User: An exposed phenylalanine sits where the strands of this target meet a loop, with side chains from two helices of a 64-residue minibinder gathered around it. The target is a CBM2 domain-containing protein from Saccharothrix, possibly just one domain of it.

Target sequence: MITLTTTAAAAPAIGSSPVPAQVECRVEHTVTDFGFGFNALLKVTNTGPDPVTGWRVEFDLSPNAVIKTTFGGRFTSSSGHIQVNAPDWLPTLAPGRYANIGFNGSKPTGTGVTASNVTLDDVPCTT

Starting binder: DYEDKFEALYSKIKSLLKKTGGNKKSYADVLSYLKKEIKKLKDTFFSKEMIKFLKNFIEDYFEQ

Structure prediction before any mutation:
Amino acid sequence: MITLTTTAAAAPAIGSSPVPAQVECRVEHTVTDFGFGFNALLKVTNTGPDPVTGWRVEFDLSPNAVIKTTFGGRFTSSSGHIQVNAPDWLPTLAPGRYANIGFNGSKPTGTGVTASNVTLDDVPCTT
Amino acid sequence: DYEDKFEALYSKIKSLLKKTGGNKKSYADVLSYLKKEIKKLKDTFFSKEMIKFLKNFIEDYFEQ
């Protein structure tokens, strides 16, 4: 007599697999091009349901631009891939709140300046 | 909220700069506006960075 015992794997219970915190963000760009330089402001809003503490904003600055003056966070680079860490006075972005990340810099006259691929804690921001 | 106040100030400065068309006669007026707004914000801990950022924006705008 052949006994077929098939144990079906139990589907994970919803309460036994915690939903990871979901970071969601929106970015608004304001760029003024002076030819020899630029001024930019990124407004990064936490559009998710959870606070983001110790936040990190990253973006790609166009390759011919160099940042000289910064505002709104702790910048760790001045060209190429830019990382901005939460400053001591704004450690947390509650849901619906935002960071103003400002920077001035130089570029060759006749070139453009962009800040692309904006992320908050590695999550791409919508525009 | 301080972030809301900064955004409003930045937008107003940008609007004033655009209205001037870079006419250097307007530089003192825009700088005077910033100085007045700085007085309102001097109780905040990040106003030095903000002032530098906004002042450099104004100066560069009239330099171009």

How do they fit together?

Advisor: The binder's first and third helices lie across the target's strands and nearby loops, and that phenylalanine is the target's Phe71. All structures and outcomes here come from computation, and none from experiment. Each design is compared with the template, the best binder so far.

User: Does binding survive Tyr61Pro intact?

Advisor: No, it is predicted to weaken sharply. The binder's Tyr61, late in helix 3, rests on the target's Thr32 and Phe34. With proline, no reliable pose emerges. Proline removes the aromatic ring and cannot donate a backbone hydrogen bond, so it may also distort the helix.

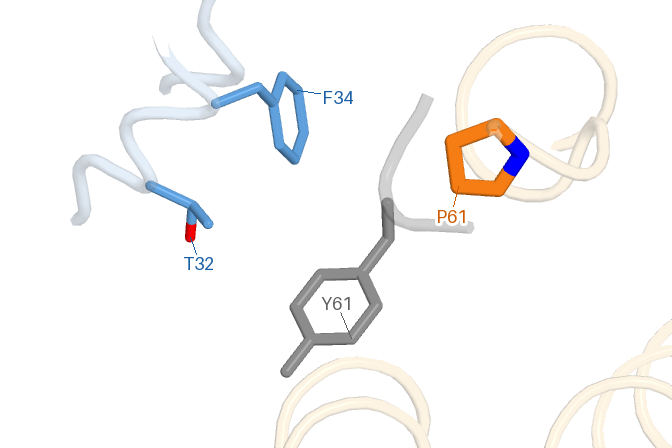
Tyr61Pro overlaid on the template's pose near Thr32 and Phe34, with the old side chain gray, the new one orange and target residues blue. Each close-up shows one of several predicted models, with close polar atoms joined by dashes; the text counts only contacts that most of the models share.

User: Against the template, does Glu3Tyr with Glu63Leu improve binding?

Advisor: No, predicted binding falls steeply. Glu3, in helix 1, lies against the target's Tyr98 and hydrogen-bonds with Asn100, while Glu63, in helix 3, touches the target's Phe36. The design has no dependable placement. Losing Glu3's polar contacts is a plausible cause, but the swaps come together.

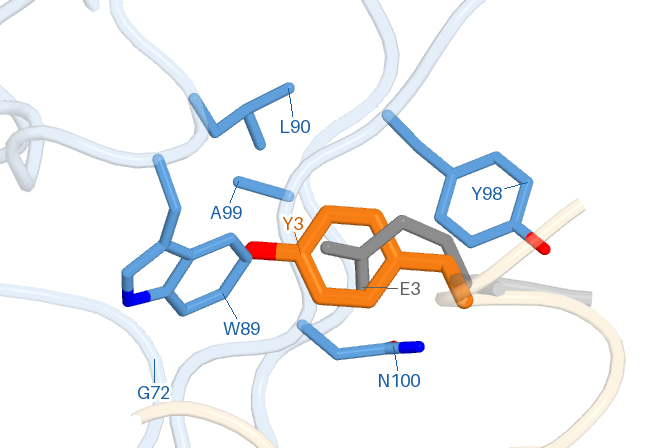
Glu3Tyr among the target's Trp89, Leu90, Tyr98 and Asn100.

User: Might Glu3Ile alone be expected to bind more poorly?

Advisor: Yes, far poorer binding is expected, again without a trustworthy pose. Isoleucine's side chain cannot hydrogen-bond to the target's Asn100. Together with the tyrosine design, this suggests that the spot needs glutamate's slender, polar reach more than hydrophobic bulk.

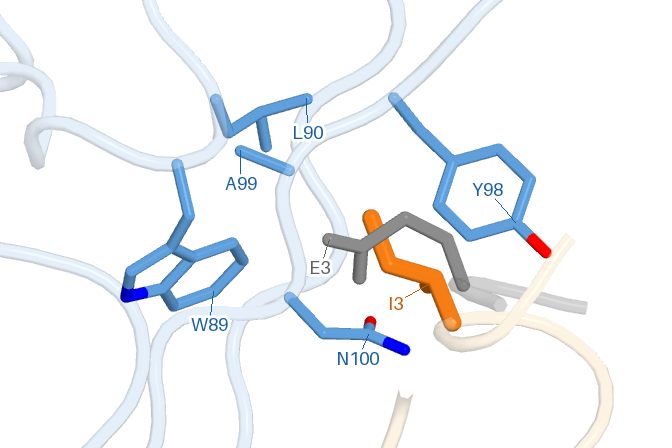
Glu3Ile beside the target's Trp89, Tyr98 and Asn100.

User: How would binding shift with Asp4Lys and Tyr61His?

Advisor: It would likely weaken. Asp4, in helix 1, forms a salt bridge with the target's Arg97 and a hydrogen bond with Tyr98. Lysine only grazes Tyr98 and brings a positive charge near the arginine. His61 keeps the target's Phe34 but loses Thr32, and the binder's Glu3 loses its backbone bond to Asn100. Charge reversal could explain the decline, though it isn't isolated.

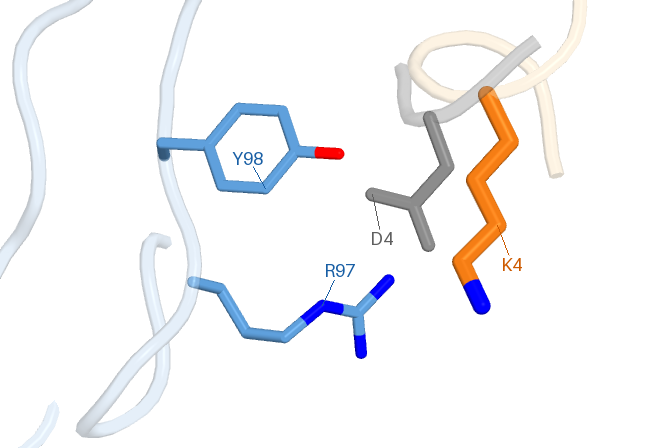
Asp4Lys next to the target's Arg97 and Tyr98.

User: Does binding withstand Tyr10Met plus Phe57Gln?

Advisor: No, the prediction is much weaker. Tyr10, in helix 1, covers the target's Thr30, Asn39 and Leu41 and hydrogen-bonds to Asn39. Phe57, in helix 3, covers the target's Thr32, Phe34 and Asn39. Without these rings the model cannot place the binder convincingly, and either loss could be responsible.

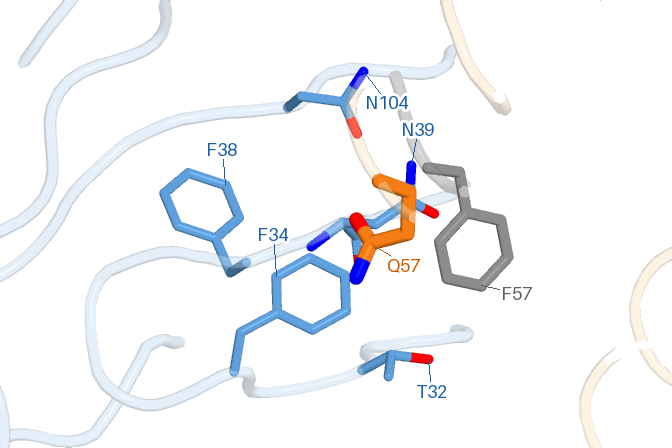
Phe57Gln overlaid on the template's pose near the target's Thr32, Phe34 and Asn39.

User: Is Tyr61Phe an improvement on the template?

Advisor: No, predicted binding is on a par, and the template stays. Phenylalanine gives up the target's Thr32 but still meets Phe34. The hydroxyl therefore seems dispensable, with a ring on an intact helix being enough.

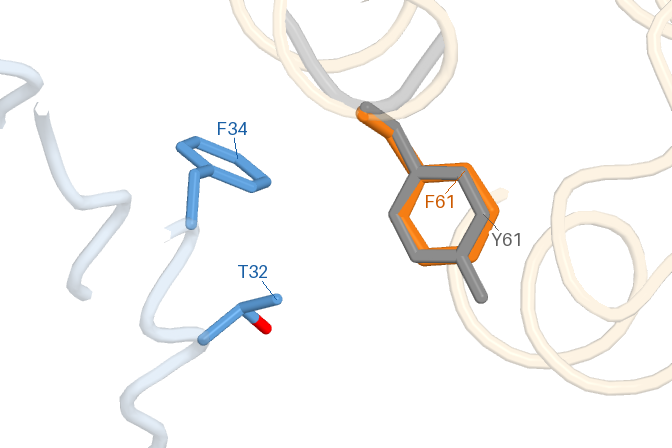
Tyr61Phe beside the target's Thr32 and Phe34.

User: Might Phe6Tyr be expected to bind less well?

Advisor: Yes, it is expected to bind far less well. Phe6, in helix 1, nestles among the target's Leu41, Phe71 and Asn100, and the tyrosine version finds no credible pose. The added hydroxyl probably lacks room or a hydrogen-bond partner there. The same small difference between rings matters much more here than at binder position 61.

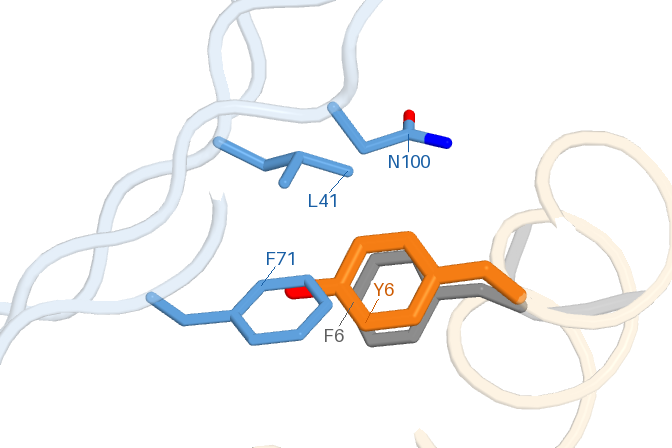
Phe6Tyr overlaid on the template's pose among the target's Leu41, Phe71 and Asn100.

User: What would Asp1Ser with Asp4Ser do to binding?

Advisor: It would likely weaken greatly. Both aspartates, at the binder's N-terminal end, form salt bridges with the target's Arg97, and Asp4 also bonds to Tyr98. With serines, the pose becomes uncertain. This suggests that negative charge near Arg97 matters, without showing which aspartate matters more.

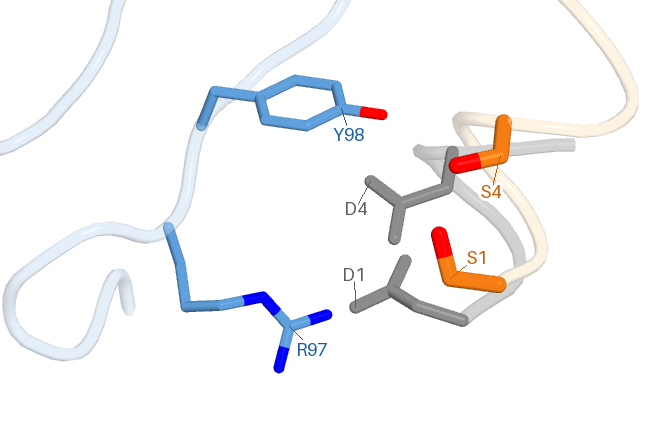
Asp1Ser and Asp4Ser near the target's Arg97 and Tyr98.

User: Does binding come through Tyr27Leu intact?

Advisor: Yes, and it is predicted to improve, so this becomes the template. Position 27 is in helix 2, and neither residue makes lasting contact with the target, so the contacts don't explain the gain. Leucine might suit the binder's own fold better, but that is conjecture.

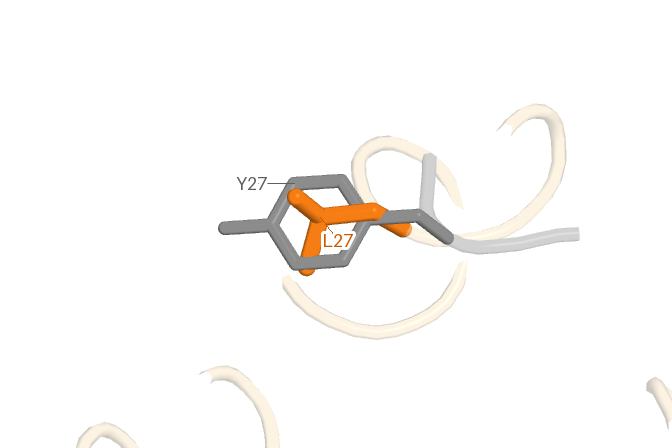
Tyr27Leu, with no target residue close enough to draw.

User: Compared with that template, does Phe57Met bind better?

Advisor: No, computed binding declines sharply. Methionine retains the target's Asn39 but loses Thr32 and Phe34. Farther away, the binder's Glu3 loses hydrogen bonds to the target's Asn100. A flexible chain apparently cannot replace the broad face of the ring.

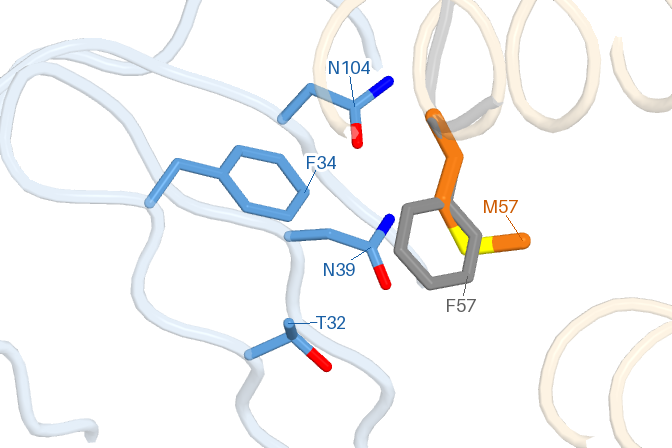
Phe57Met near the target's Thr32, Phe34 and Asn39.

User: Might Phe57Ile be expected to bind more poorly?

Advisor: Yes, much poorer binding is expected. Isoleucine likewise reaches only the target's Asn39. Contacts along helix 1 rearrange, with some gained, but the binder's Tyr10 loses its hydrogen bond to Asn39. Hydrophobicity alone seems insufficient at position 57, since neither substitute spans the gap to the target's Thr32 and Phe34.

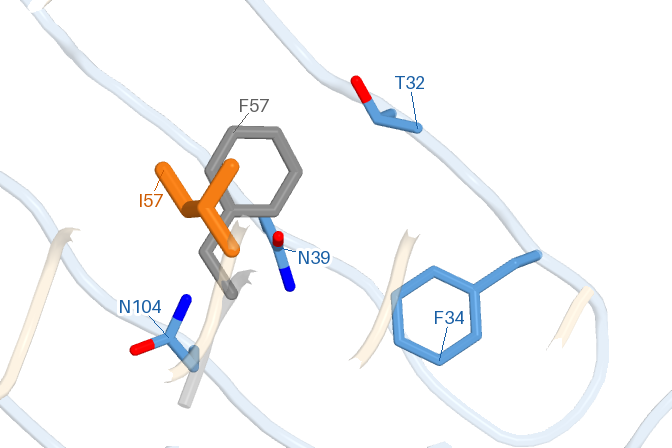
Phe57Ile near the target's Thr32, Phe34 and Asn39.

User: How would binding shift if the binder took on Glu7Gln?

Advisor: It would probably strengthen, and the swap joins Leu27 in the template. Glu7, in helix 1, has a salt bridge to the target's Lys43 and a hydrogen bond to Tyr98. Glutamine gives these up, lies against Tyr98 and Asn100, and hydrogen-bonds to Asn100. The binder's Glu3 also gains a backbone bond to Tyr98. An amide can both donate and accept hydrogen bonds, which may be worth more here than an exposed salt bridge.

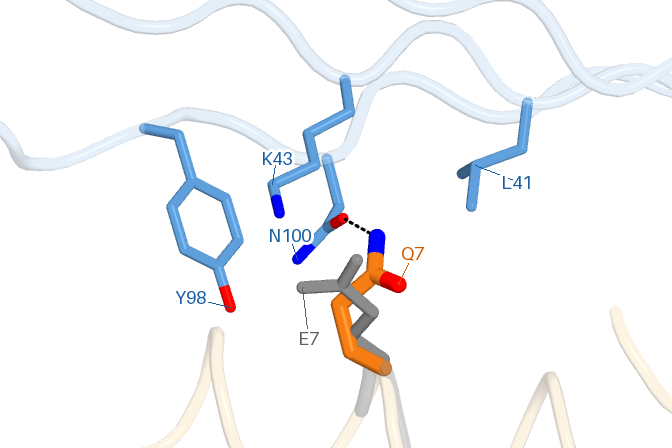
Glu7Gln among the target's Leu41, Lys43, Tyr98 and Asn100.

User: Does binding survive Gln7Asp intact?

Advisor: No, it is predicted to weaken. Aspartate hydrogen-bonds to the target's Tyr98 and Asn100, but no longer packs against Asn100, and the binder's Glu3 loses its backbone bonds to both. Since glutamine outdoes both acids, a neutral amide with enough reach seems to fit best.

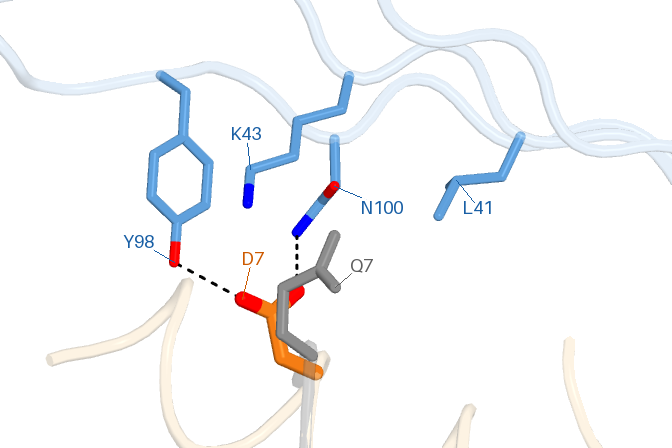
Gln7Asp near the target's Lys43, Tyr98 and Asn100.

User: Does Phe53Met improve on the template?

Advisor: No, modelled binding drops a long way. Phe53, in helix 3, sits against the target's Phe71 and the strand from Gly102 to Asn104, with a backbone hydrogen bond to Asn104. Methionine yields no convincing pose. Glycine's lack of a side chain probably leaves a shallow hollow that a flat ring fills well.

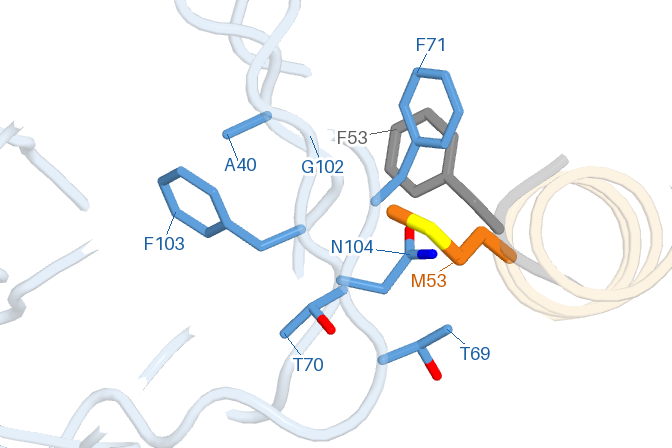
Phe53Met overlaid on the template's pose near the target's Phe71, Gly102, Phe103 and Asn104.

User: Might Phe46Leu with Phe53Trp be expected to bind worse?

Advisor: Yes, far worse binding is expected. Phe46, in helix 3, touches the target's Phe71 and Trp89, whereas leucine holds no steady contact. Trp53 keeps Phe71 and Phe103, reaches the target's Leu41 and bonds to the backbone of Ala40, but loses Gly102 and Asn104. The binder's Tyr61 also leaves the target's Phe34. The larger ring may fit awkwardly, though losing Phe46 could matter too.

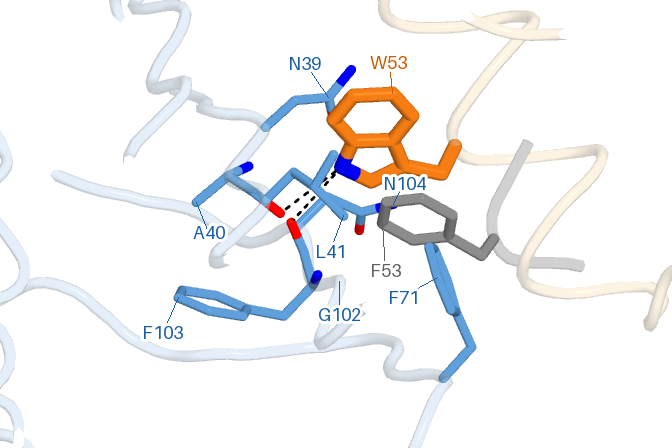
Phe53Trp among the target's Ala40, Leu41, Phe71, Gly102 and Asn104.

User: How would binding shift with Phe45Glu and Asn56Gly?

Advisor: It would probably strengthen, and both helix 3 swaps enter the template. Phe45 leans on the target's Trp89, which glutamate only brushes. Asn56 hydrogen-bonds to the target's Thr69, while glycine merely skims Asn104. Elsewhere, the binder's Glu3 gains Trp89 and its Glu49 gains Phe71, although some other contacts lapse. The binder may settle differently with less bulk, but neither swap can be credited alone.

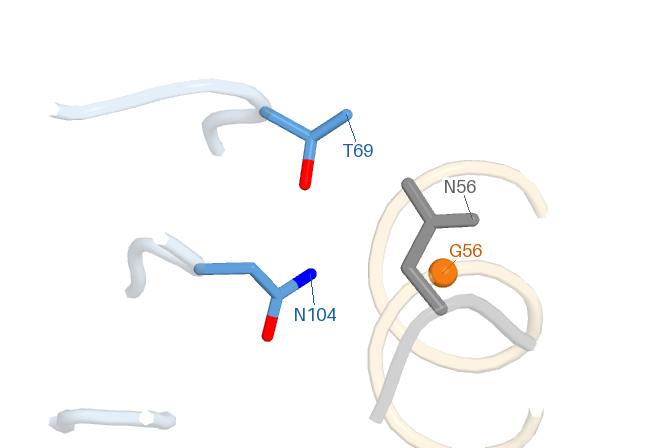
Asn56Gly near the target's Thr69 and Asn104.

User: Which design comes out best overall?

Advisor: The one carrying Glu7Gln, Tyr27Leu, Phe45Glu and Asn56Gly. It is predicted to bind far better than the start, with a confidently modelled interface.

Final binder: DYEDKFQALYSKIKSLLKKTGGNKKSLADVLSYLKKEIKKLKDTEFSKEMIKFLKGFIEDYFEQ

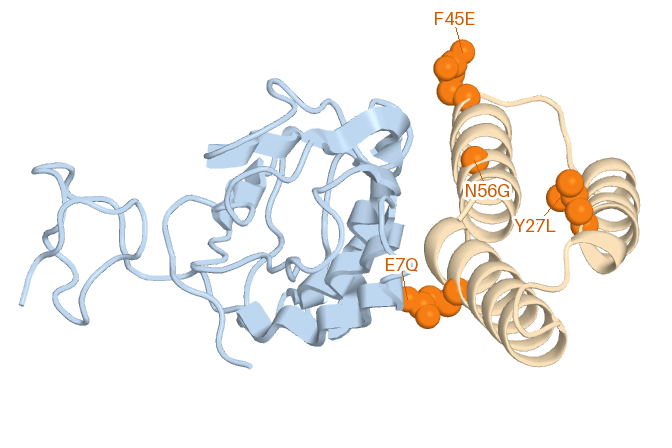
The final complex, with the target pale blue, the binder pale orange and side chains that differ from the start as orange spheres.

User: What does this target want from a binder?

Advisor: The predictions favor phenylalanine at binder positions 6, 53 and 57, covering the target's Leu41 and Phe71, the surface over Gly102, and Thr32 and Phe34. A ring at binder position 61, tyrosine or phenylalanine, extends that cover on Phe34. Tyr10 and Phe46 also contribute contacts, though each is changed only alongside another swap.

At the polar end, the predictions favor the binder's Glu3 and Gln7 against the target's Tyr98 and Asn100, and aspartates at binder positions 1 and 4 facing Arg97. Leu27 is favored too, as is Glu45 paired with Gly56, for less clear reasons.

They disfavor replacing the central rings with aliphatic chains, adding a hydroxyl at position 6, placing a hydrophobic residue at 3 or an acid at 7, removing the negative charge near the target's Arg97, and putting proline at 61.